# Reading an antibody interface on a DUF3081 protein

The antibody Fv studied here covers a mixed surface on a DUF3081 domain-containing protein from Gammaproteobacteria: one face of the N-terminal helix, the strands beside it and the loops that connect them. All structures and outcomes are computed, with binding judged from modelled complexes and their interface scores instead of experiments.

Target sequence: MSLSQHLFVFNHVLSKGKKHDDKYHLDGLTAWHDIDGYTCYLGYRDLVMTLMFHGRFSYEYQDRIVYNDFNSLVMGIFRRLSSNSIVG

Starting Fv: VH: QVQLQQSGAEVKKPGESLKISCEASGYNFDIYFIGWVRQMPGKGLEWMGIIFPAYGATRYSPPFQGQVTITADRSITTAYLEWSSLKASDTAMYYCARQPLPIPSSGLDPWGQGTLVTVSS VL: DIQMTQSPDSLAVSLGERATINCESSQTLTSEDKDVNFLAWYQQKPGQPPKLLISWASRRASGVPDRFSGSGSGTSFTLTISSLQAEDVAVYYCQQNFDLPLTFGQGTRLEIK

A model of the two together, with the target as the first chain:
């Protein structure tokens, strides 16, 4: 589990995603936040990852396969974007 | 392309009101915080507070609670810092800076160019 | 509130030599899974606004030269400039972004010896 990868990907989806129903969508991921911006969420299918104060986080999901697919997708996006982030 | 453009320098007298601005461009204003930072002459950086412009939610550092007001106008992608009655001790450089979600986050980037506020008799 | 203390307050370093700046926090800045340290470094050159150099203790911001590196975890952090250049004359600030209110160190003034 790599919180840094998930934070990076969360920001990517939030900033580059297409807005629909007050959520941002990109690459099968959904990013959104609460009304004051403090609690944030990263979604994949029925999985929801909650990002909280102090670098705390939690997952809610039904199927471990979905959990594994989610983390693999996040890692894949992170690696792709990190290799492309040489030019700012 | 991502820019924060601040209003110009101000010379004021004690007791006067002041509202300085920070106009954002080049990004989605609704998904970032805007923070305000004070730098008194020859001194370090002091975080004053933030606003989440999408809903107007604010949080202030304790020394600034009740001393200033942070607001935003989403229609013109602009945040504001306001004093109802300036004091000579408010003389400082004031910066706005963008802060990503969530908290905790990666840091303040970019910064505005600063607004110098001089308050003297 | 999380207090941030930098050391030294100032230092002078010869061109091409290594500069080291330390930052201590009054409590841990490390995430639950120990993967992220919520500490940033900023550079403020004379007459300019601060510029983000390092996020998450060690991640260089876009466009920051390789000679800048950050390290540390928990409550103790270091900014290193491996080979000082003339344009690196600045005040350097650490900042925790672990909890509100966000707080800065007092700053470290770096000069050419």
């Amino acid at each position: 589990m790599s919180l840094s990868q998930h934070l990076f990907v969360f920001n990517h989806v939030l900033s580059k995603g297409k807005k629909h129903d007050d959520k941002y969508h990109l690459d099968g991921l959904t990013a959104w936040h609460d009304i004051d911006g403090y609690t944030c969420y990263l979604g994949y299918r029925d999985l929801v990852m909650t990002l909280m104060f102090h670098g705390r986080f939690s997952y809610e999901y039904q199927d471990r396969i979905v959990y594994n697919d989610f983390n693999s997708l996040v890692m894949g996006i992170f690696r792709r974007l990190s290799s492309n982030s040489i030019v700012g | 392309q991502v820019q924060l453009q601040q209003s110009g320098a101000e010379v004021k007298k004690p007791g006067e009101s002041l509202k300085i601005s920070c106009e954002a461009s080049g990004y989605n204003f609704d998904i970032y915080f805007i923070g305000w930072v004070r730098q008194m002459p020859g001194k370090g950086l002091e975080w004053m507070g933030i606003i989440f412009p999408a809903y107007g939610a604010t949080r202030y550092s304790p020394p600034f609670q009740g001393q200033v007001t942070i607001t935003a106008d989403r229609s013109i992608t602009t945040a504001y810092l306001e004093w109802s009655s300036l004091k000579a001790s408010d003389t400082a450089m004031y910066y706005c800076a963008r802060q990503p979600l969530p908290i905790p986050s990666s840091g303040l980037d970019p910064w505005g160019q600063g607004t110098l506020v001089t308050v003297s008799s | 509130d999380i207090q941030m203390t930098q050391s030294p307050d100032s230092l002078a370093v010869s061109l091409g030599e290594r500069a080291t700046i330390n930052c201590e926090s009054s409590q841990t800045l490390t995430s639950e899974d120990k993967d992220v340290n919520f500490l940033a470094w900023y550079q403020q050159k004379p007459g300019q606004p601060p510029k983000l150099l390092i996020s998450w203790a060690s991640r260089r911001a876009s466009g920051v030269p390789d000679r800048f590196s950050g390290s540390g975890s928990g409550t103790s952090f270091t900014l290193t400039i491996s080979s000082l250049q003339a344009e690196d004359v600045a005040v350097y600030y650490c900042q925790q972004n672990f909890d509100l209110p966000l707080t800065f160190g007092q700053g470290t003034r770096l000069e050419i010896k």

Numbering runs sequentially along each chain. Antibody residues carry a VH or VL label, and unlabelled residues belong to the target. Each step mutates the current lead and is compared with it.

## Step 1: VH F52K + R59M

This pair is inferior to the starting Fv by the score. In CDR-H2, VH F52 lies against H33, I35, D36 and G37. Lysine hydrogen-bonds to H33 but gives up I35 and G37, while VH position 59 only grazes Y38 with either side chain. Lost packing is a plausible cause, though the mutations are not separated.

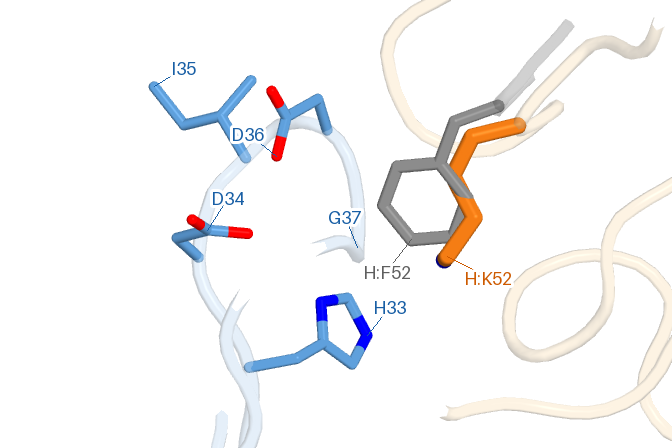
VH F52K beside target residues H33 to G37, with the old side chain gray, the new one orange and the target blue. Each close-up shows one of several predicted models, with close polar atoms joined by dashes; a bond that most other predictions lack is treated as absent in the text.

## Step 2: VH I103F

By the score, VH I103F is superior and becomes the current lead. This CDR-H3 position touches Y38 and F53 before and after, and a phenyl ring probably fits these aromatic neighbors better. VH I50 also gains contact with Y38, while VH P104 loses H54.

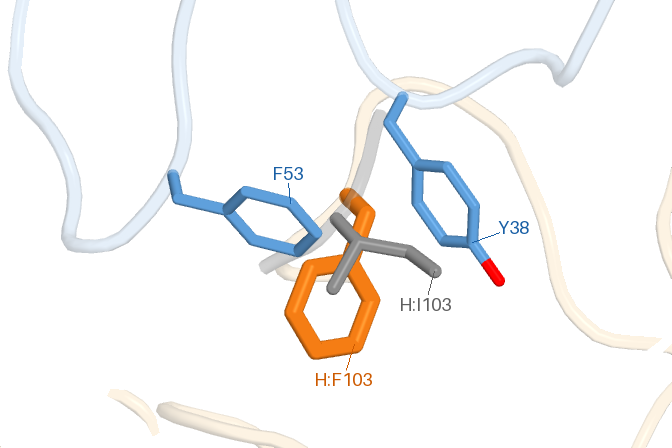
VH I103F with target Y38 and F53.

## Step 3: VH P104G

VH P104G scores as far inferior. The CDR-H3 proline rests on F53, but the glycine variant yields no reliable pose. Glycine removes both a packing surface and a backbone restraint, which may matter in this version of the loop.

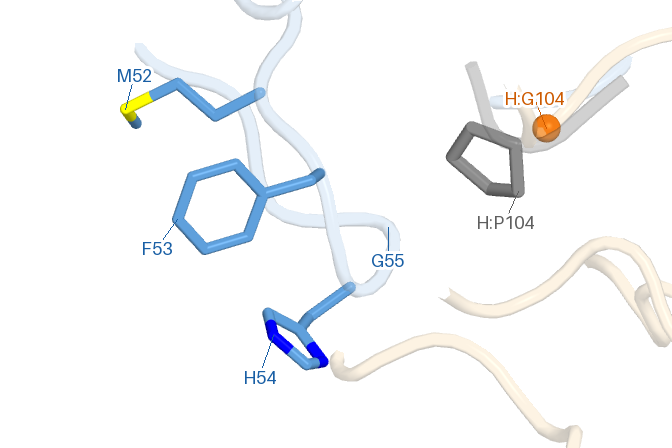
VH P104G near target residues M52 to G55.

## Step 4: VH F52Y

The score rates VH F52Y inferior. Tyrosine keeps H33, D36 and G37 and hydrogen-bonds to H33, but loses I35. The polar bond apparently does not repay the altered packing.

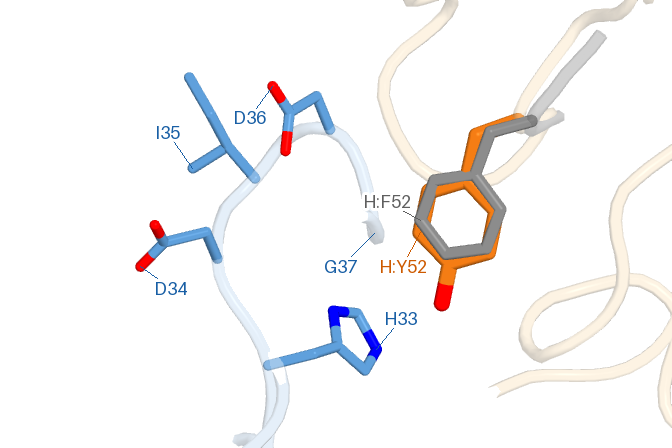
VH F52Y alongside target residues H33 to G37.

## Step 5: VH F52A

VH F52A is also inferior by the score. Alanine only brushes D36, leaving the ring's other partners uncovered. The VH I50 contact with Y38 and a salt bridge from VL E32 to R56 disappear too.

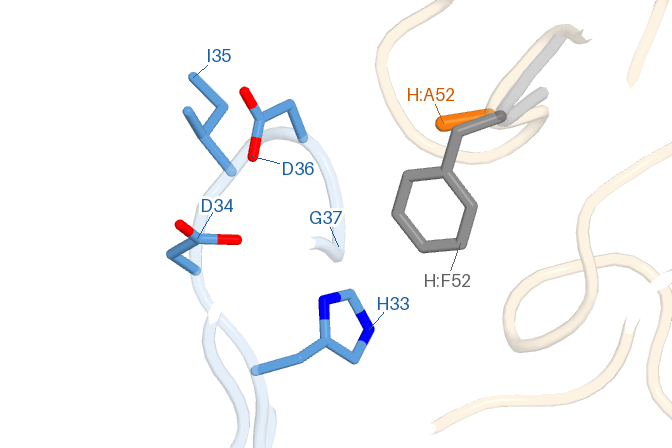
VH F52A facing target residues H33 to G37.

## Step 6: VH Y55F + R59N + VL D35E

Together these score as far inferior. VH position 55 still packs on I35, and VH position 59 remains marginal. The clearest change is in CDR-L1, where VL D35 hydrogen-bonds to S2, S4 and the backbone of L3 and S4. Glutamate retains only the L3 bond, suggesting that it is too long to cap the start of the helix, although it is not tested alone.

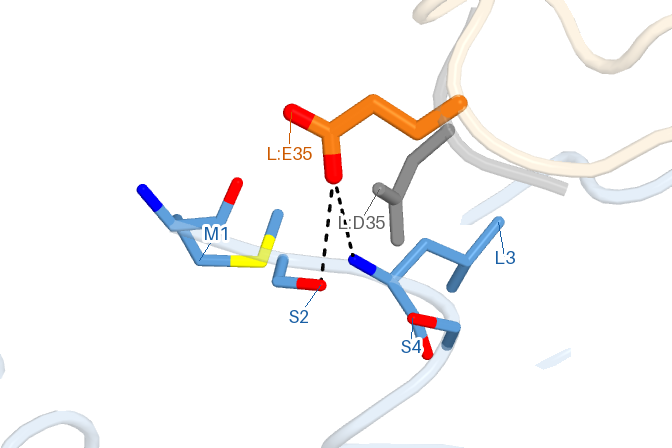
VL D35E with target residues M1 to S4.

## Step 7: VH P102E + VL W56S + D99Y

The triple mutant is far inferior by the score, and no dependable pose emerges. In the current lead, VH P102 sits among L7, F10, C40 and L51, VL W56 covers S4 and L7, and VL D99 hydrogen-bonds to H54. Burying a charge, removing a large ring or losing that bond could each contribute.

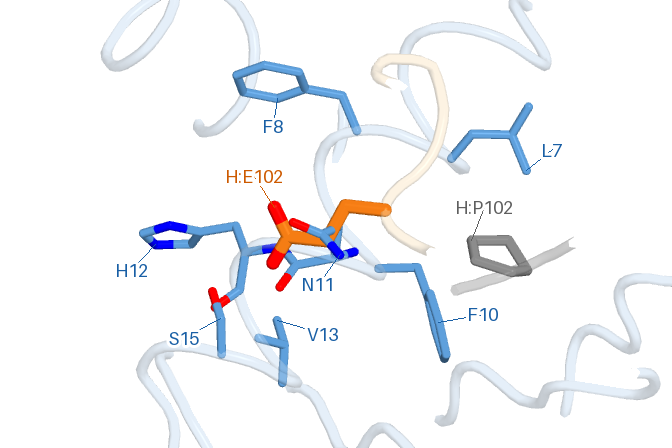
VH P102E laid onto the earlier pose, with target residues including L7, F10 and N11.

## Step 8: VH F33L + S105M + VL D33N

This combination scores as superior and is carried forward. VH M105 reaches L7, where serine had no stable contact. VH L33 gives up G37 and Y38 and only skims D36, while VL N33 keeps F57 but loses a bond to the L3 backbone.

Nearby, VH F103 trades its F53 contact for a backbone hydrogen bond with G37, and VH R59 bonds to Y38. With gains and losses so intertwined, no single mutation earns the credit.

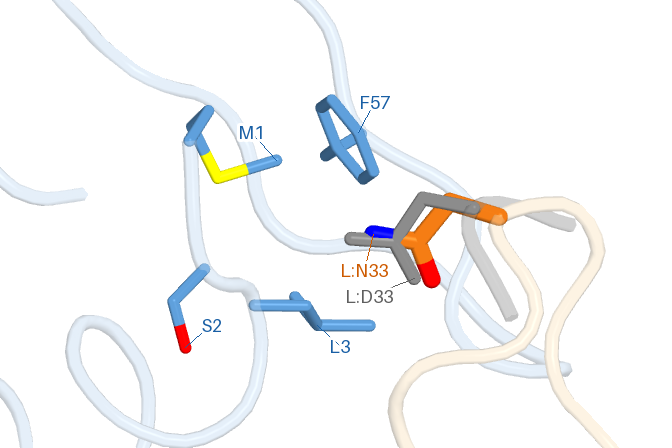
VL D33N with target M1, S2, L3 and F57.

## Step 9: VL L102F

On the score, VL L102F is far inferior. The CDR-L3 leucine has no lasting target contact, whereas phenylalanine reaches F53. Other contacts appear, and VH F103 loses its backbone bond with G37. These changes do not readily explain so large a drop.

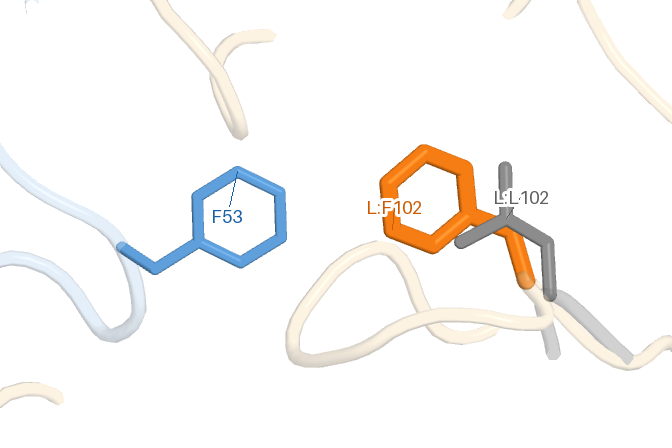
VL L102F next to target F53.

## Step 10: VL D99Q

VL D99Q comes out inferior by the score. The CDR-L3 aspartate hydrogen-bonds to H54, while glutamine makes only glancing contact with F53 and H54. A short carboxylate seems the better partner for this histidine.

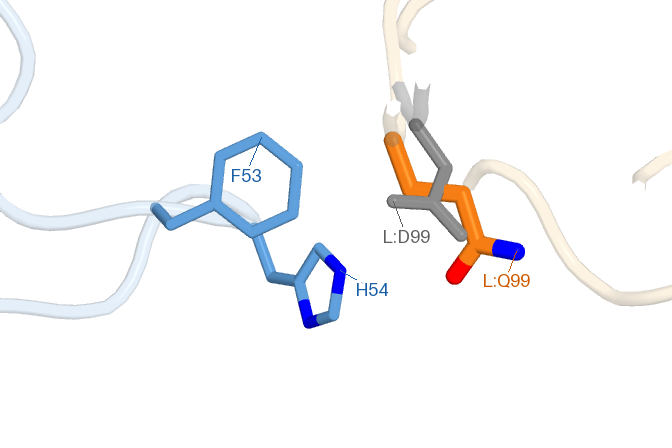
VL D99Q with target F53 and H54.

## Step 11: VH P104G + VL N97Y

The pair is superior by the score and becomes the current lead. VH G104 leaves F53 and scarcely reaches L7, and VL position 97 has no steady target contact before or after. Elsewhere, VH Y32 gains a hydrogen bond to S15, VH L101 packs on C40, and VH F103 swaps its G37 backbone bond for packing.

The same glycine scored far inferior in step 3, so its effect appears to depend on context. The tyrosine, the step 8 mutations or both may help CDR-H3 accommodate it.

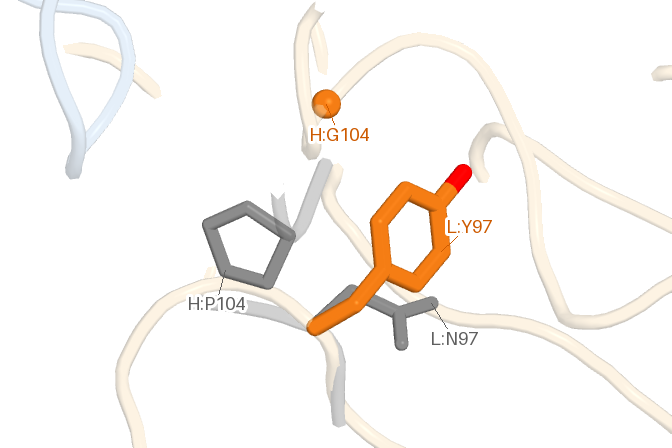
VH P104G and VL N97Y, with the old binder laid onto the new pose and no target residue close enough to draw.

## Step 12: VH L33T + F103V

The score places this pair far below the current lead. VH T33 loses an already faint touch on D36. VH V103 keeps G37 and Y38 and forms a backbone bond with G37, but misses the F53 that phenylalanine reaches in the lead. This agrees with step 2 in favoring a ring here, though threonine may share responsibility.

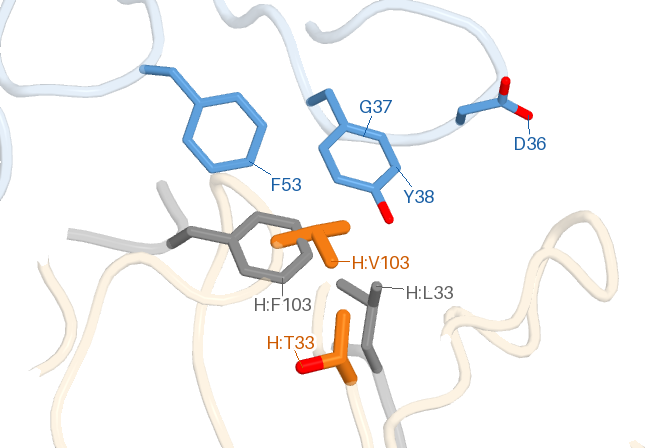
VH F103V and L33T near target D36, G37, Y38 and F53.

## Step 13: VH Y32Q + F52Y + L101N

These three score as far inferior, leaving no trustworthy pose to inspect. They alter the VH Y32 bond to S15, the VH F52 ring, and the packing of VH L101 on L14, H33, G37 and C40. Asparagine probably suits that largely nonpolar site poorly, but VH F52Y was already unfavorable alone.

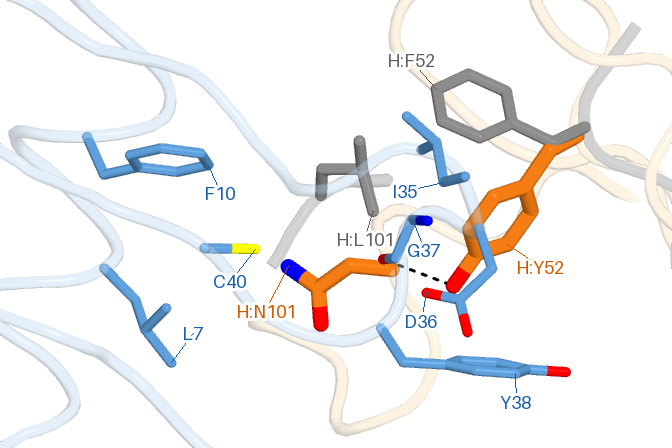
VH F52Y and L101N with target residues including F10, I35, G37 and C40.

## Step 14: VH P102I + VL F98S

By the score, this variant is far inferior. VH I102 keeps L7, F10 and C40 and adds L51, while VL S98 replaces ring packing on H54 with backbone-mediated hydrogen bonds. However, VH L101 loses its bond to N11 and its C40 contact, and VH Y32 releases S15. Proline may hold the neighboring backbone in place, although the lost VL ring could matter too.

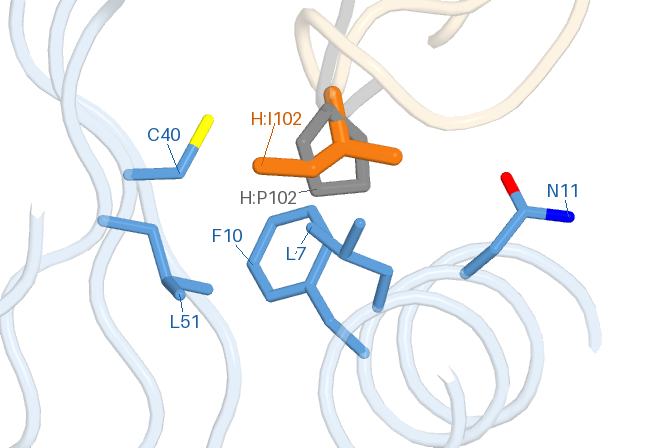
VH P102I among target L7, F10, N11, C40 and L51.

## Step 15: VH F52L + VL F38G + F98N

This set is inferior by the score. VH L52 retains only D36, VL G38 abandons L7 and G55, and VL N98 stays on H54 with an added backbone bond. Removing three rings probably costs more packing than the new contacts restore.

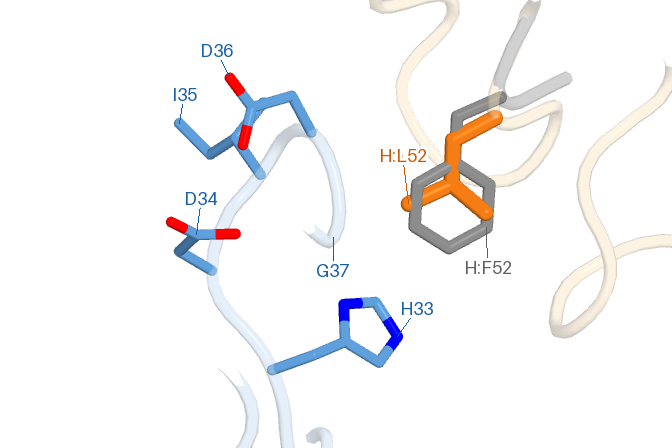
VH F52L beside target residues H33 to G37.

## Step 16: VH L101Y

VH L101Y proves far inferior on the score. Tyrosine keeps leucine's contacts, adds F10 and hydrogen-bonds to the G37 backbone. Yet VH P102 loses C40, and VH F103 loses G37 and Y38. The larger ring appears to displace its own neighbors.

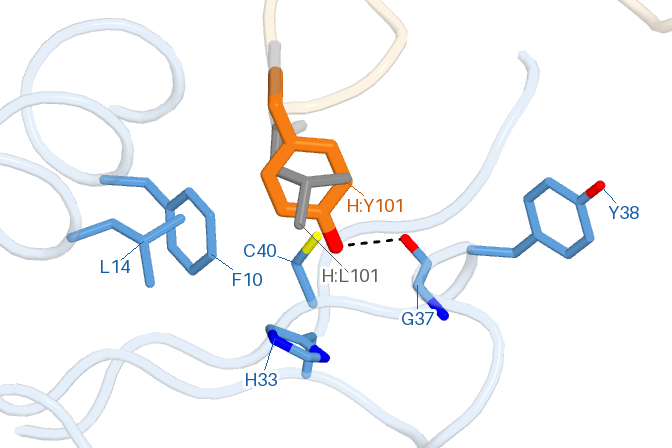
VH L101Y with target F10, L14, H33, G37, Y38 and C40.

## The resulting Fv

The best design is the lead from step 11, carrying VH F33L + I103F + P104G + S105M and VL D33N + N97Y. It is far superior to the start by the score, and its predicted interface is confident.

Final Fv: VH: QVQLQQSGAEVKKPGESLKISCEASGYNFDIYLIGWVRQMPGKGLEWMGIIFPAYGATRYSPPFQGQVTITADRSITTAYLEWSSLKASDTAMYYCARQPLPFGMSGLDPWGQGTLVTVSS VL: DIQMTQSPDSLAVSLGERATINCESSQTLTSENKDVNFLAWYQQKPGQPPKLLISWASRRASGVPDRFSGSGSGTSFTLTISSLQAEDVAVYYCQQYFDLPLTFGQGTRLEIK

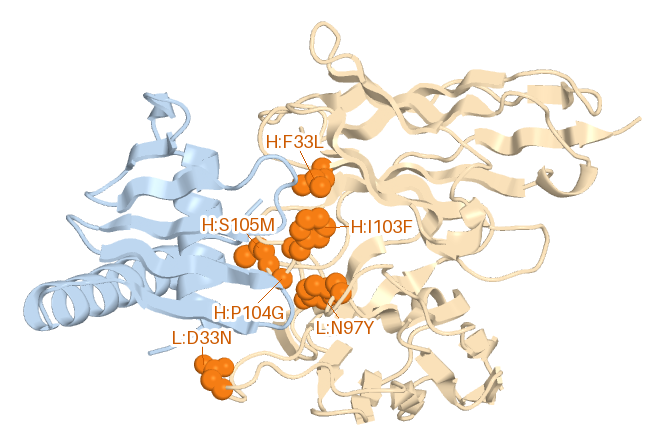
The final complex, with the target pale blue, the Fv pale orange and side chains that differ from the start as orange spheres.

## What this target wants

The predictions favor a closely fitted, nonpolar CDR-H3: leucine at VH 101 against L14 and C40, proline at VH 102 against L7 and F10, and phenylalanine at VH 103 against Y38 and F53. VH M105 finishes against F8 and N11, though its separate value is untested. Phenylalanine at VH 52 covers H33 and I35 to G37 more fully than any modelled replacement.

On the VL side, the predictions favor keeping aspartates at VL 35 for the start of the helix and VL 99 for H54. Aromatic VL F38, W56 and F98 cover L7, G55, S4 and H54, but are only ever changed in combinations.

The models argue against extra bulk at VH 101 or VL 102, polar groups in the nonpolar center, and trading ring packing for a hydrogen bond. They favor glycine at VH 104 only in the company of the other retained mutations.